How does a protein grip a surface that mixes greasy methionines with exposed loop backbone and charged side chains? Nonpolar groups need cover, while any polar group that gets buried needs a partner to replace water. That is the problem posed by this site on a winged helix-turn-helix domain-containing protein from Hyphomicrobiales.

Target sequence: MQNHLTDATVYNLSPQQRTVYDYLMSGRELTRQVAINTLHVQEVTTRISELRRLGLDIKSEWKRDFGGTRYKSYHVEMSK

The binder is a nanobody, numbered sequentially along its chain, and it starts as: EVQLVESGGGLVQAGGSLRLSCVASGITLDDRMLAWYRQPPGNERDWVATIFRTLLYIADSVKGRFTVSRDNAKNTLYLQMNSLEPEDTATYYCWDHEDRIWGQGTLVTVSS

Modelled complex:
């Protein structure tokens, strides 16, 4: 697993894959709400799965909002 | 032992420019993922810009006005801020994503 994709792989990403990839490469936390409301990507889990299959080391963890509702957060780990 | 120290903040009139510096010690910046965040008074810390290797990612709210760069010889990350607006008033922090270290912050105040 890598903390970035090769230039050739990035060139061949779909528009939604590229949008998700660029967001993750900015170091920000990606959630389903961000994907829908900010990135206009409806199926973020599918895009995450596709990027992982291409070799991107995307970490995920469960977090809670103010109301105690769980949501999943994605980020790229840079320490490896 | 890893430290990031921001400087260059201050009071500036709207339309003005500032360059912020973030000097690193205990690490070399090289091709690390490094970012600038800002915290407006009474608000949450917002992402501003990231540099990763040669790639730049800039928040939409400052795109075209701010840019980020790195000088590896000086082990320093820069944020160039042009066409400043009152809404840019905030404490600016640098962030090392790999070691998860924040700087102490430098205050930027933009007046009309």

All structures here are computer models, and every binding effect is predicted from them, not measured.

Which direction does binding move with M33W/L55Y/H97K?

Prediction: Upward. In CDR1, M33 lies against target M25 and M78. The larger W33 keeps these, reaches target N3, V76 and E77, and hydrogen-bonds to the M25 backbone. In CDR2, Y55 meets target H4, where leucine had no steady partner, although binder F52 loses H4. In CDR3, K97 keeps histidine's hydrogen bond to the target V76 backbone and adds one to that of G27. Broader coverage plausibly helps, but the credit is shared. All three substitutions carry forward.

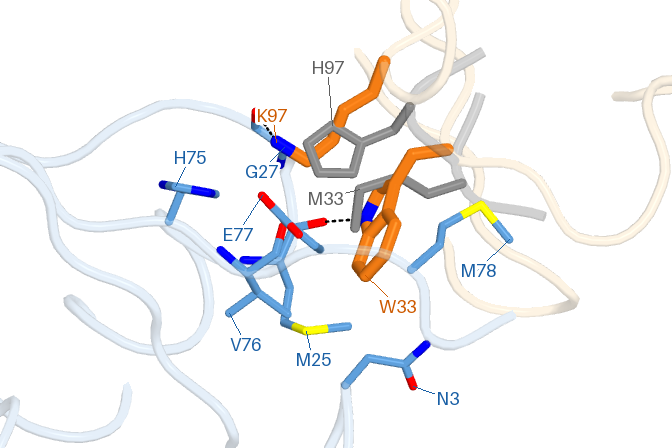
M33W and H97K near target M25, G27, V76 and M78, with old side chains gray, new ones orange and target residues blue. Here and below, any dashes link polar atoms that lie close in one sampled model; some don't hold up in repeat predictions, and the text doesn't count them.

What is your best estimate: does D31S/T50E strengthen, weaken or preserve binding?

Prediction: Weakens it greatly, with no reliable bound arrangement. D31 in CDR1 only grazes target M78, but T50 in CDR2 sits against target S26 and hydrogen-bonds to its backbone. A longer, charged glutamate may not fit there.

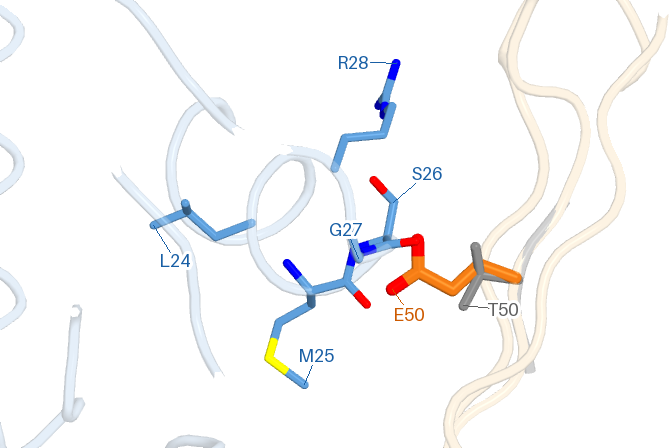
T50E overlaid on the earlier pose, near target M25, S26 and G27.

Is D31F/Y55I/K97Y a gain, a loss or a wash?

Prediction: A large loss, and the model cannot settle on a complex. The variant removes the ring beside target H4 and the lysine bonded to the backbone of target G27 and V76. Either could matter, as could the added bulk at binder position 31.

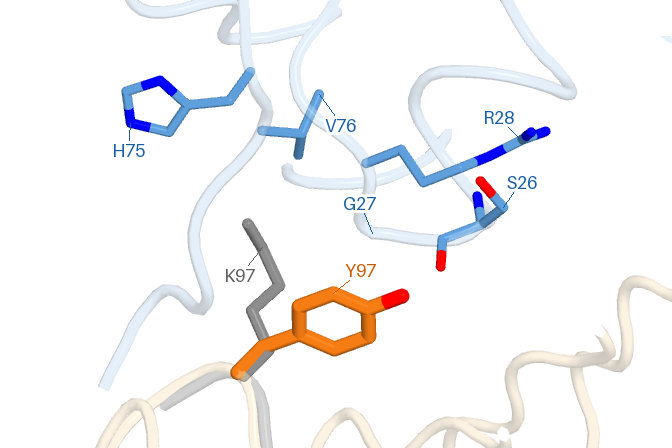
K97Y overlaid on the earlier pose, near target G27 and V76.

What does T50W/Y55N do to affinity for the target?

Prediction: Lowers it sharply, leaving the binder's placement uncertain. Tryptophan may crowd target S26 where threonine fits, and asparagine offers target H4 less surface than tyrosine does.

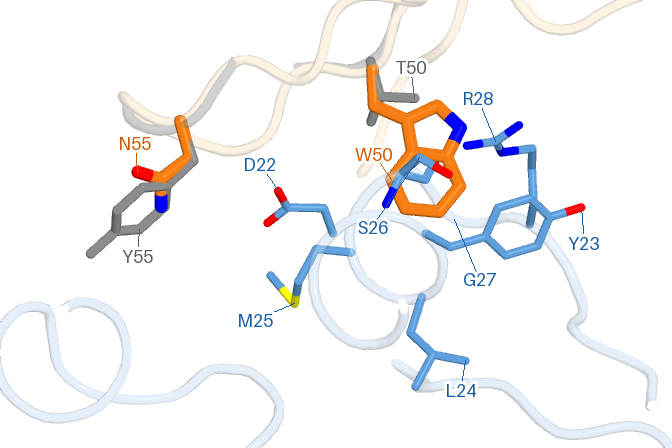
T50W and Y55N overlaid on the earlier pose, near target D22, M25 and S26.

Is there any binding benefit from W33Y/K97L/E98L?

Prediction: None; it is a severe liability, with no trustworthy docking. Tyrosine is smaller than the tryptophan spanning target M25 and M78, and leucine's side chain cannot supply lysine's hydrogen bonds. E98, the CDR3 glutamate against target M78, changes too, so the cause is unresolved.

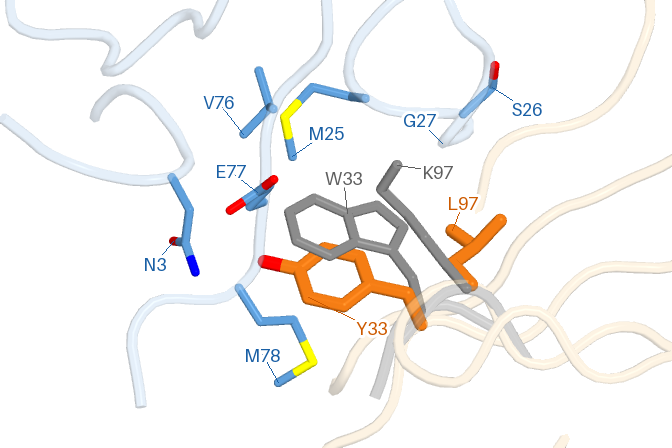
W33Y and K97L overlaid on the earlier pose, near target M25, G27, V76 and M78.

Which binds more strongly, I58Y/K97H or the best design so far?

Prediction: The best design so far, by a wide margin; the variant finds no convincing position. I58 in CDR2 has no steady target partner, and histidine at 97 bonds to target V76 in the starting design, so contacts alone do not explain a drop this large.

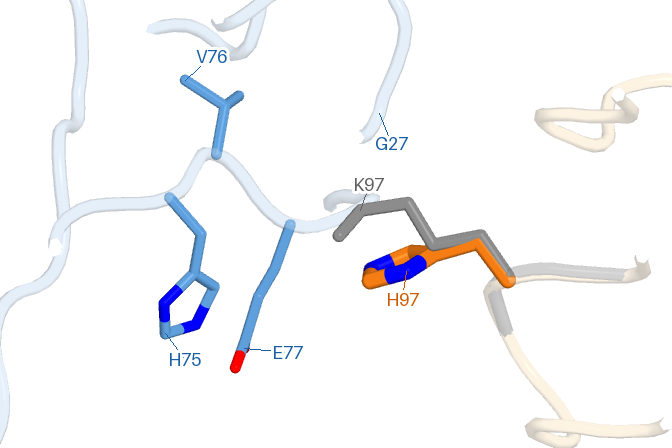
K97H overlaid on the earlier pose, near target G27 and V76.

Which way does binding move with D31Y/W33I/R53N?

Prediction: Steeply downward, with no dependable complex. Binder D31 and the CDR2 residue R53 only brush the target at this stage. That makes W33I the likeliest cause, since isoleucine lacks the broad ring covering target M25 and V76 through M78.

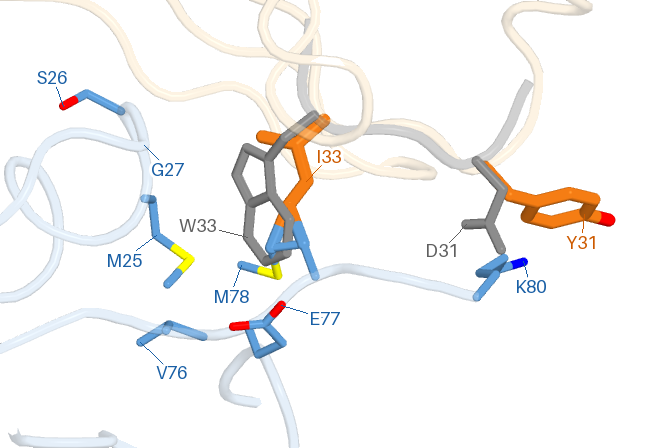
W33I and D31Y near target M25, V76, E77 and M78.

Would you expect D31E/T50N/E98Y to strengthen, weaken or preserve binding?

Prediction: Weaken it greatly, and the binding geometry is left in doubt. Asparagine can hydrogen-bond, but it may not reproduce threonine's compact fit against target S26. The other substitutions both lie near target M78 and could contribute.

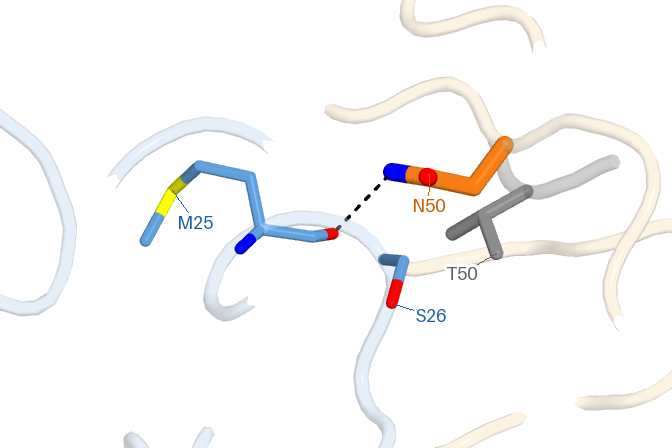
T50N near target M25 and S26.

Gain, loss or wash for D31N/F52V?

Prediction: A large gain. N31 skims target M78 much as aspartate did, without the charge. In CDR2, F52 rests on target N3 and M25, whereas the smaller V52 meets M78. Binder W33 trades target N3 for G27, and framework Y37 gains hydrogen bonds to target S26. Binder T50 loses its bond to S26, and framework W47 leaves target R28. Removing the ring may let the binder reseat, though neither substitution is tested alone. Both carry forward.

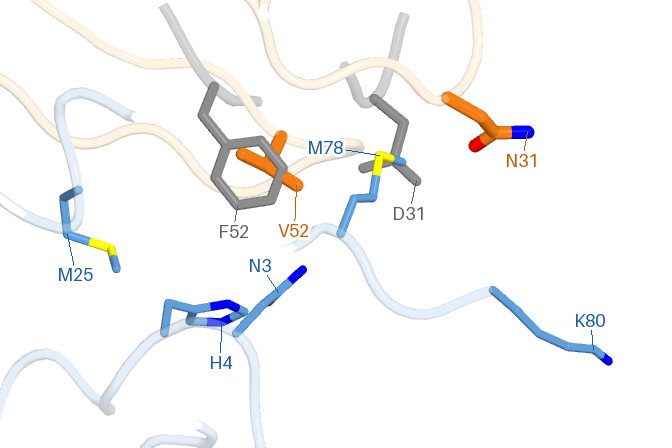
F52V and D31N near target N3, M25 and M78.

How does Y57F/K97N affect affinity?

Prediction: Lowers it sharply, with no credible docked structure. Y57 in CDR2 now nestles against target V10, Y21, D22 and M25 and hydrogen-bonds to R18 and D22. Phenylalanine lacks its hydroxyl, and asparagine may be too short to replace lysine at the target V76 backbone.

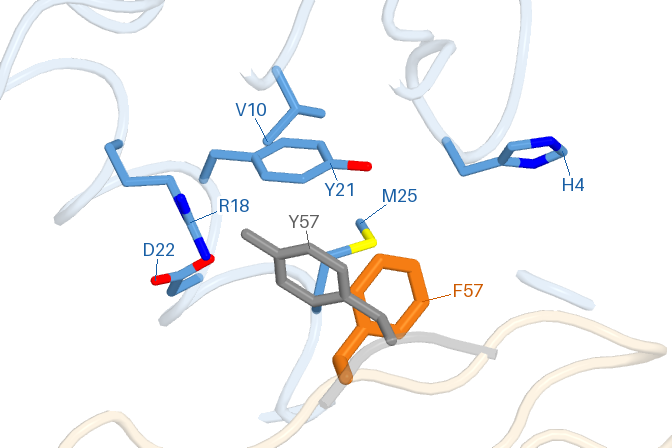
Y57F near target V10, R18, Y21, D22 and M25.

Does Y55F/Y57F bring any binding benefit?

Prediction: No, a heavy penalty. F55 stays against target H4 but loses tyrosine's hydrogen bond to target Y21. F57 touches target H4 and M25, giving up V10, Y21 and the bonds to R18 and D22. The salt bridge from binder R100 to target E29 also disappears. Only hydroxyls are removed, so at least one apparently helps hold the interface in place.

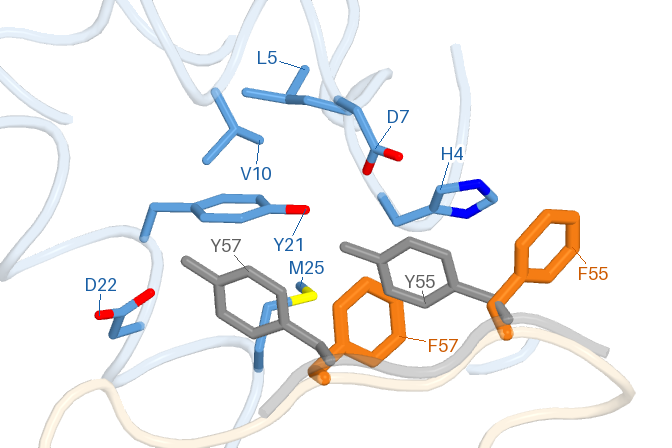
Y57F and Y55F near target H4, V10, Y21, D22 and M25.

Rank V52I/E98S/D99T against the best design so far: which binds more strongly?

Prediction: The variant appears stronger. I52 keeps valine's contact with target M78, with slightly more nonpolar surface. S98 and T99 have no steady target partners, but they remove negative charge from CDR3, which may help near a site containing acidic residues. Binder K97 regains its bond to the target G27 backbone. Binder Y55 loses its bond to target Y21, suggesting that this bond is dispensable. All three substitutions carry forward.

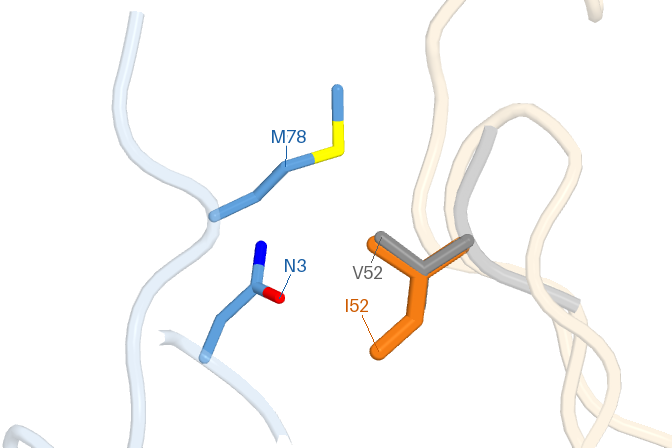
V52I near target N3 and M78.

In which direction does R32Y/R53Y/Y57D move binding?

Prediction: Far downward, with no well-defined complex. Aspartate at 57 removes the ring and would put negative charge beside target D22. Binder R53, which now lies on target M78 and bonds to the backbone of S79 and K80, is also lost. R32 in CDR1 is only at the fringe.

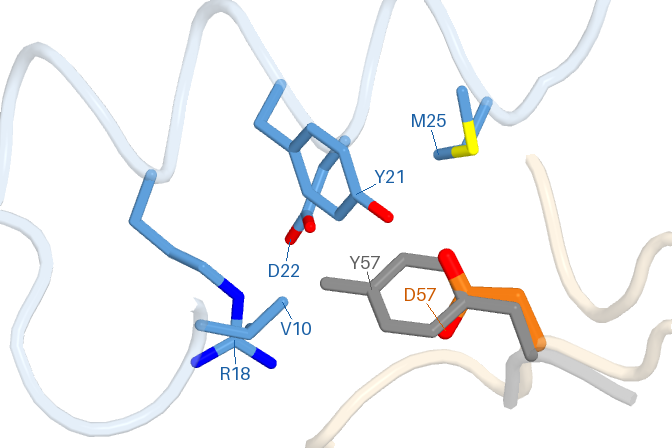
Y57D overlaid on the earlier pose, near target R18, Y21, D22 and M25.

By your estimate, does I52M/Y55K/K97Y strengthen, weaken or preserve binding?

Prediction: Weakens it greatly, and the model cannot place the binder reliably. A flexible methionine replaces the branched residue at target M78, a charge replaces the ring at target H4, and the backbone-bonding lysine goes. The effects cannot be separated.

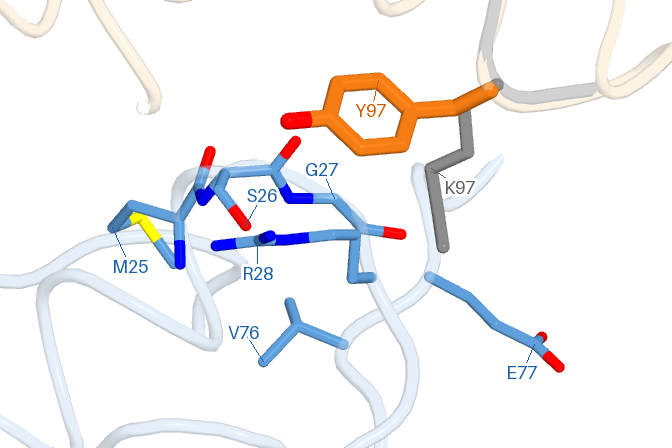
K97Y overlaid on the earlier pose, near target G27 and V76.

Is N31L/W33Q/W95Y a gain, a loss or a wash?

Prediction: A large loss, with no clear way of docking. Binder N31 is peripheral, but W33 covers target M25 and M78, and both it and W95 in CDR3 lie against target G27. Glutamine and tyrosine probably cover this patch less well.

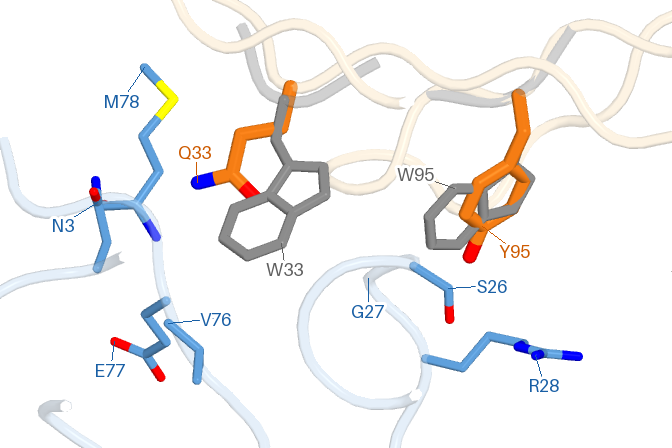
W33Q and W95Y overlaid on the earlier pose, near target G27, V76 and M78.

What happens to affinity with R32Y/R53P/Y55F?

Prediction: It falls. Y32 grazes target M78 as arginine did, and F55 keeps target H4 while adding M25. P53, however, loses arginine's hold on target M78 and the backbone of S79 and K80, the most visible explanation.

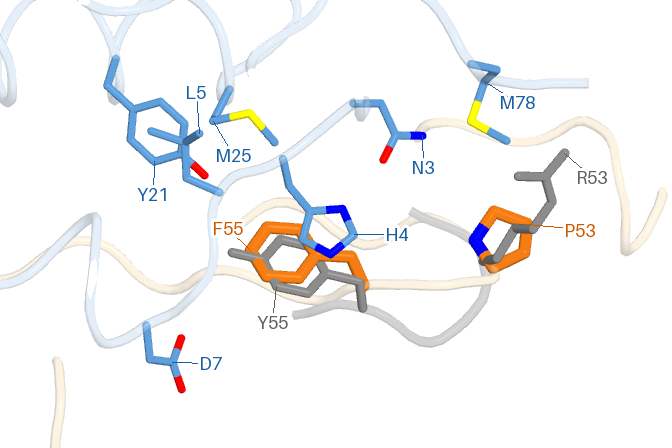
Y55F and R53P near target H4, M25 and M78.

Any binding benefit from I52P/R53I?

Prediction: None; it is a major liability, with no secure placement. Both original residues touch target M78. Proline may distort CDR2, and isoleucine's side chain cannot hydrogen-bond to the target's S79 and K80 backbone.

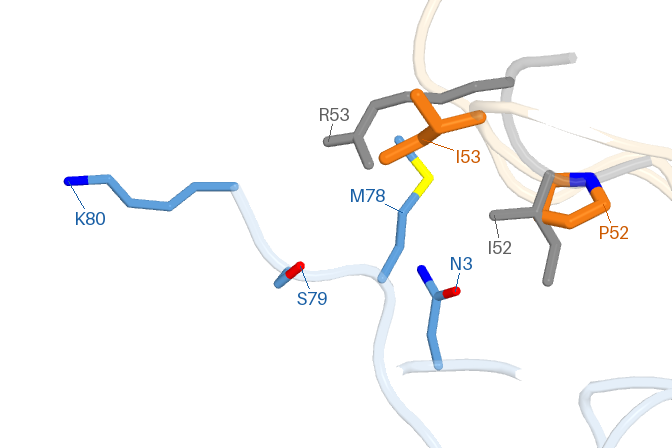
R53I and I52P overlaid on the earlier pose, near target M78, S79 and K80.

The best design overall carries D31N/M33W/F52I/L55Y/H97K/E98S/D99T. It is predicted to bind far better than the start, with a confidently modelled interface.

Final sequence: EVQLVESGGGLVQAGGSLRLSCVASGITLDNRWLAWYRQPPGNERDWVATIIRTYLYIADSVKGRFTVSRDNAKNTLYLQMNSLEPEDTATYYCWDKSTRIWGQGTLVTVSS

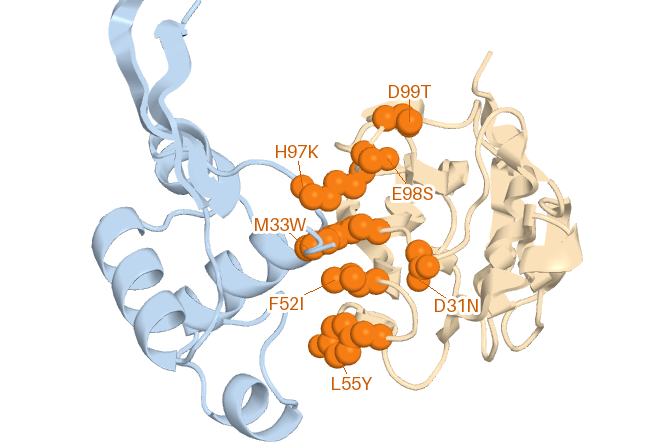
The final complex, with the target pale blue, the binder pale orange and side chains that differ from the start as orange spheres.

What does this target want from a binder? The predictions favor nonpolar cover for its methionines: a broad tryptophan at binder position 33 across target M25 and M78, and a branched aliphatic residue at 52 against M78. They favor tyrosine at 57, whose ring meets the target helices while bonding to R18 and D22, and an aromatic ring at 55 beside target H4.

For exposed target backbone, they favor long donors, K97 at G27 and V76 and R53 at S79 and K80, with compact T50 at M25 and Y37 at S26. Binder W47 and W95 add packing, while binder D60 and R100 form salt bridges with target R18 and E29.

The predictions argue against shrinking W33, enlarging T50, removing the Y57 hydroxyl, replacing K97 or R53, and placing proline at 52 or 53. Because every variant combines substitutions, each of these preferences remains an inference.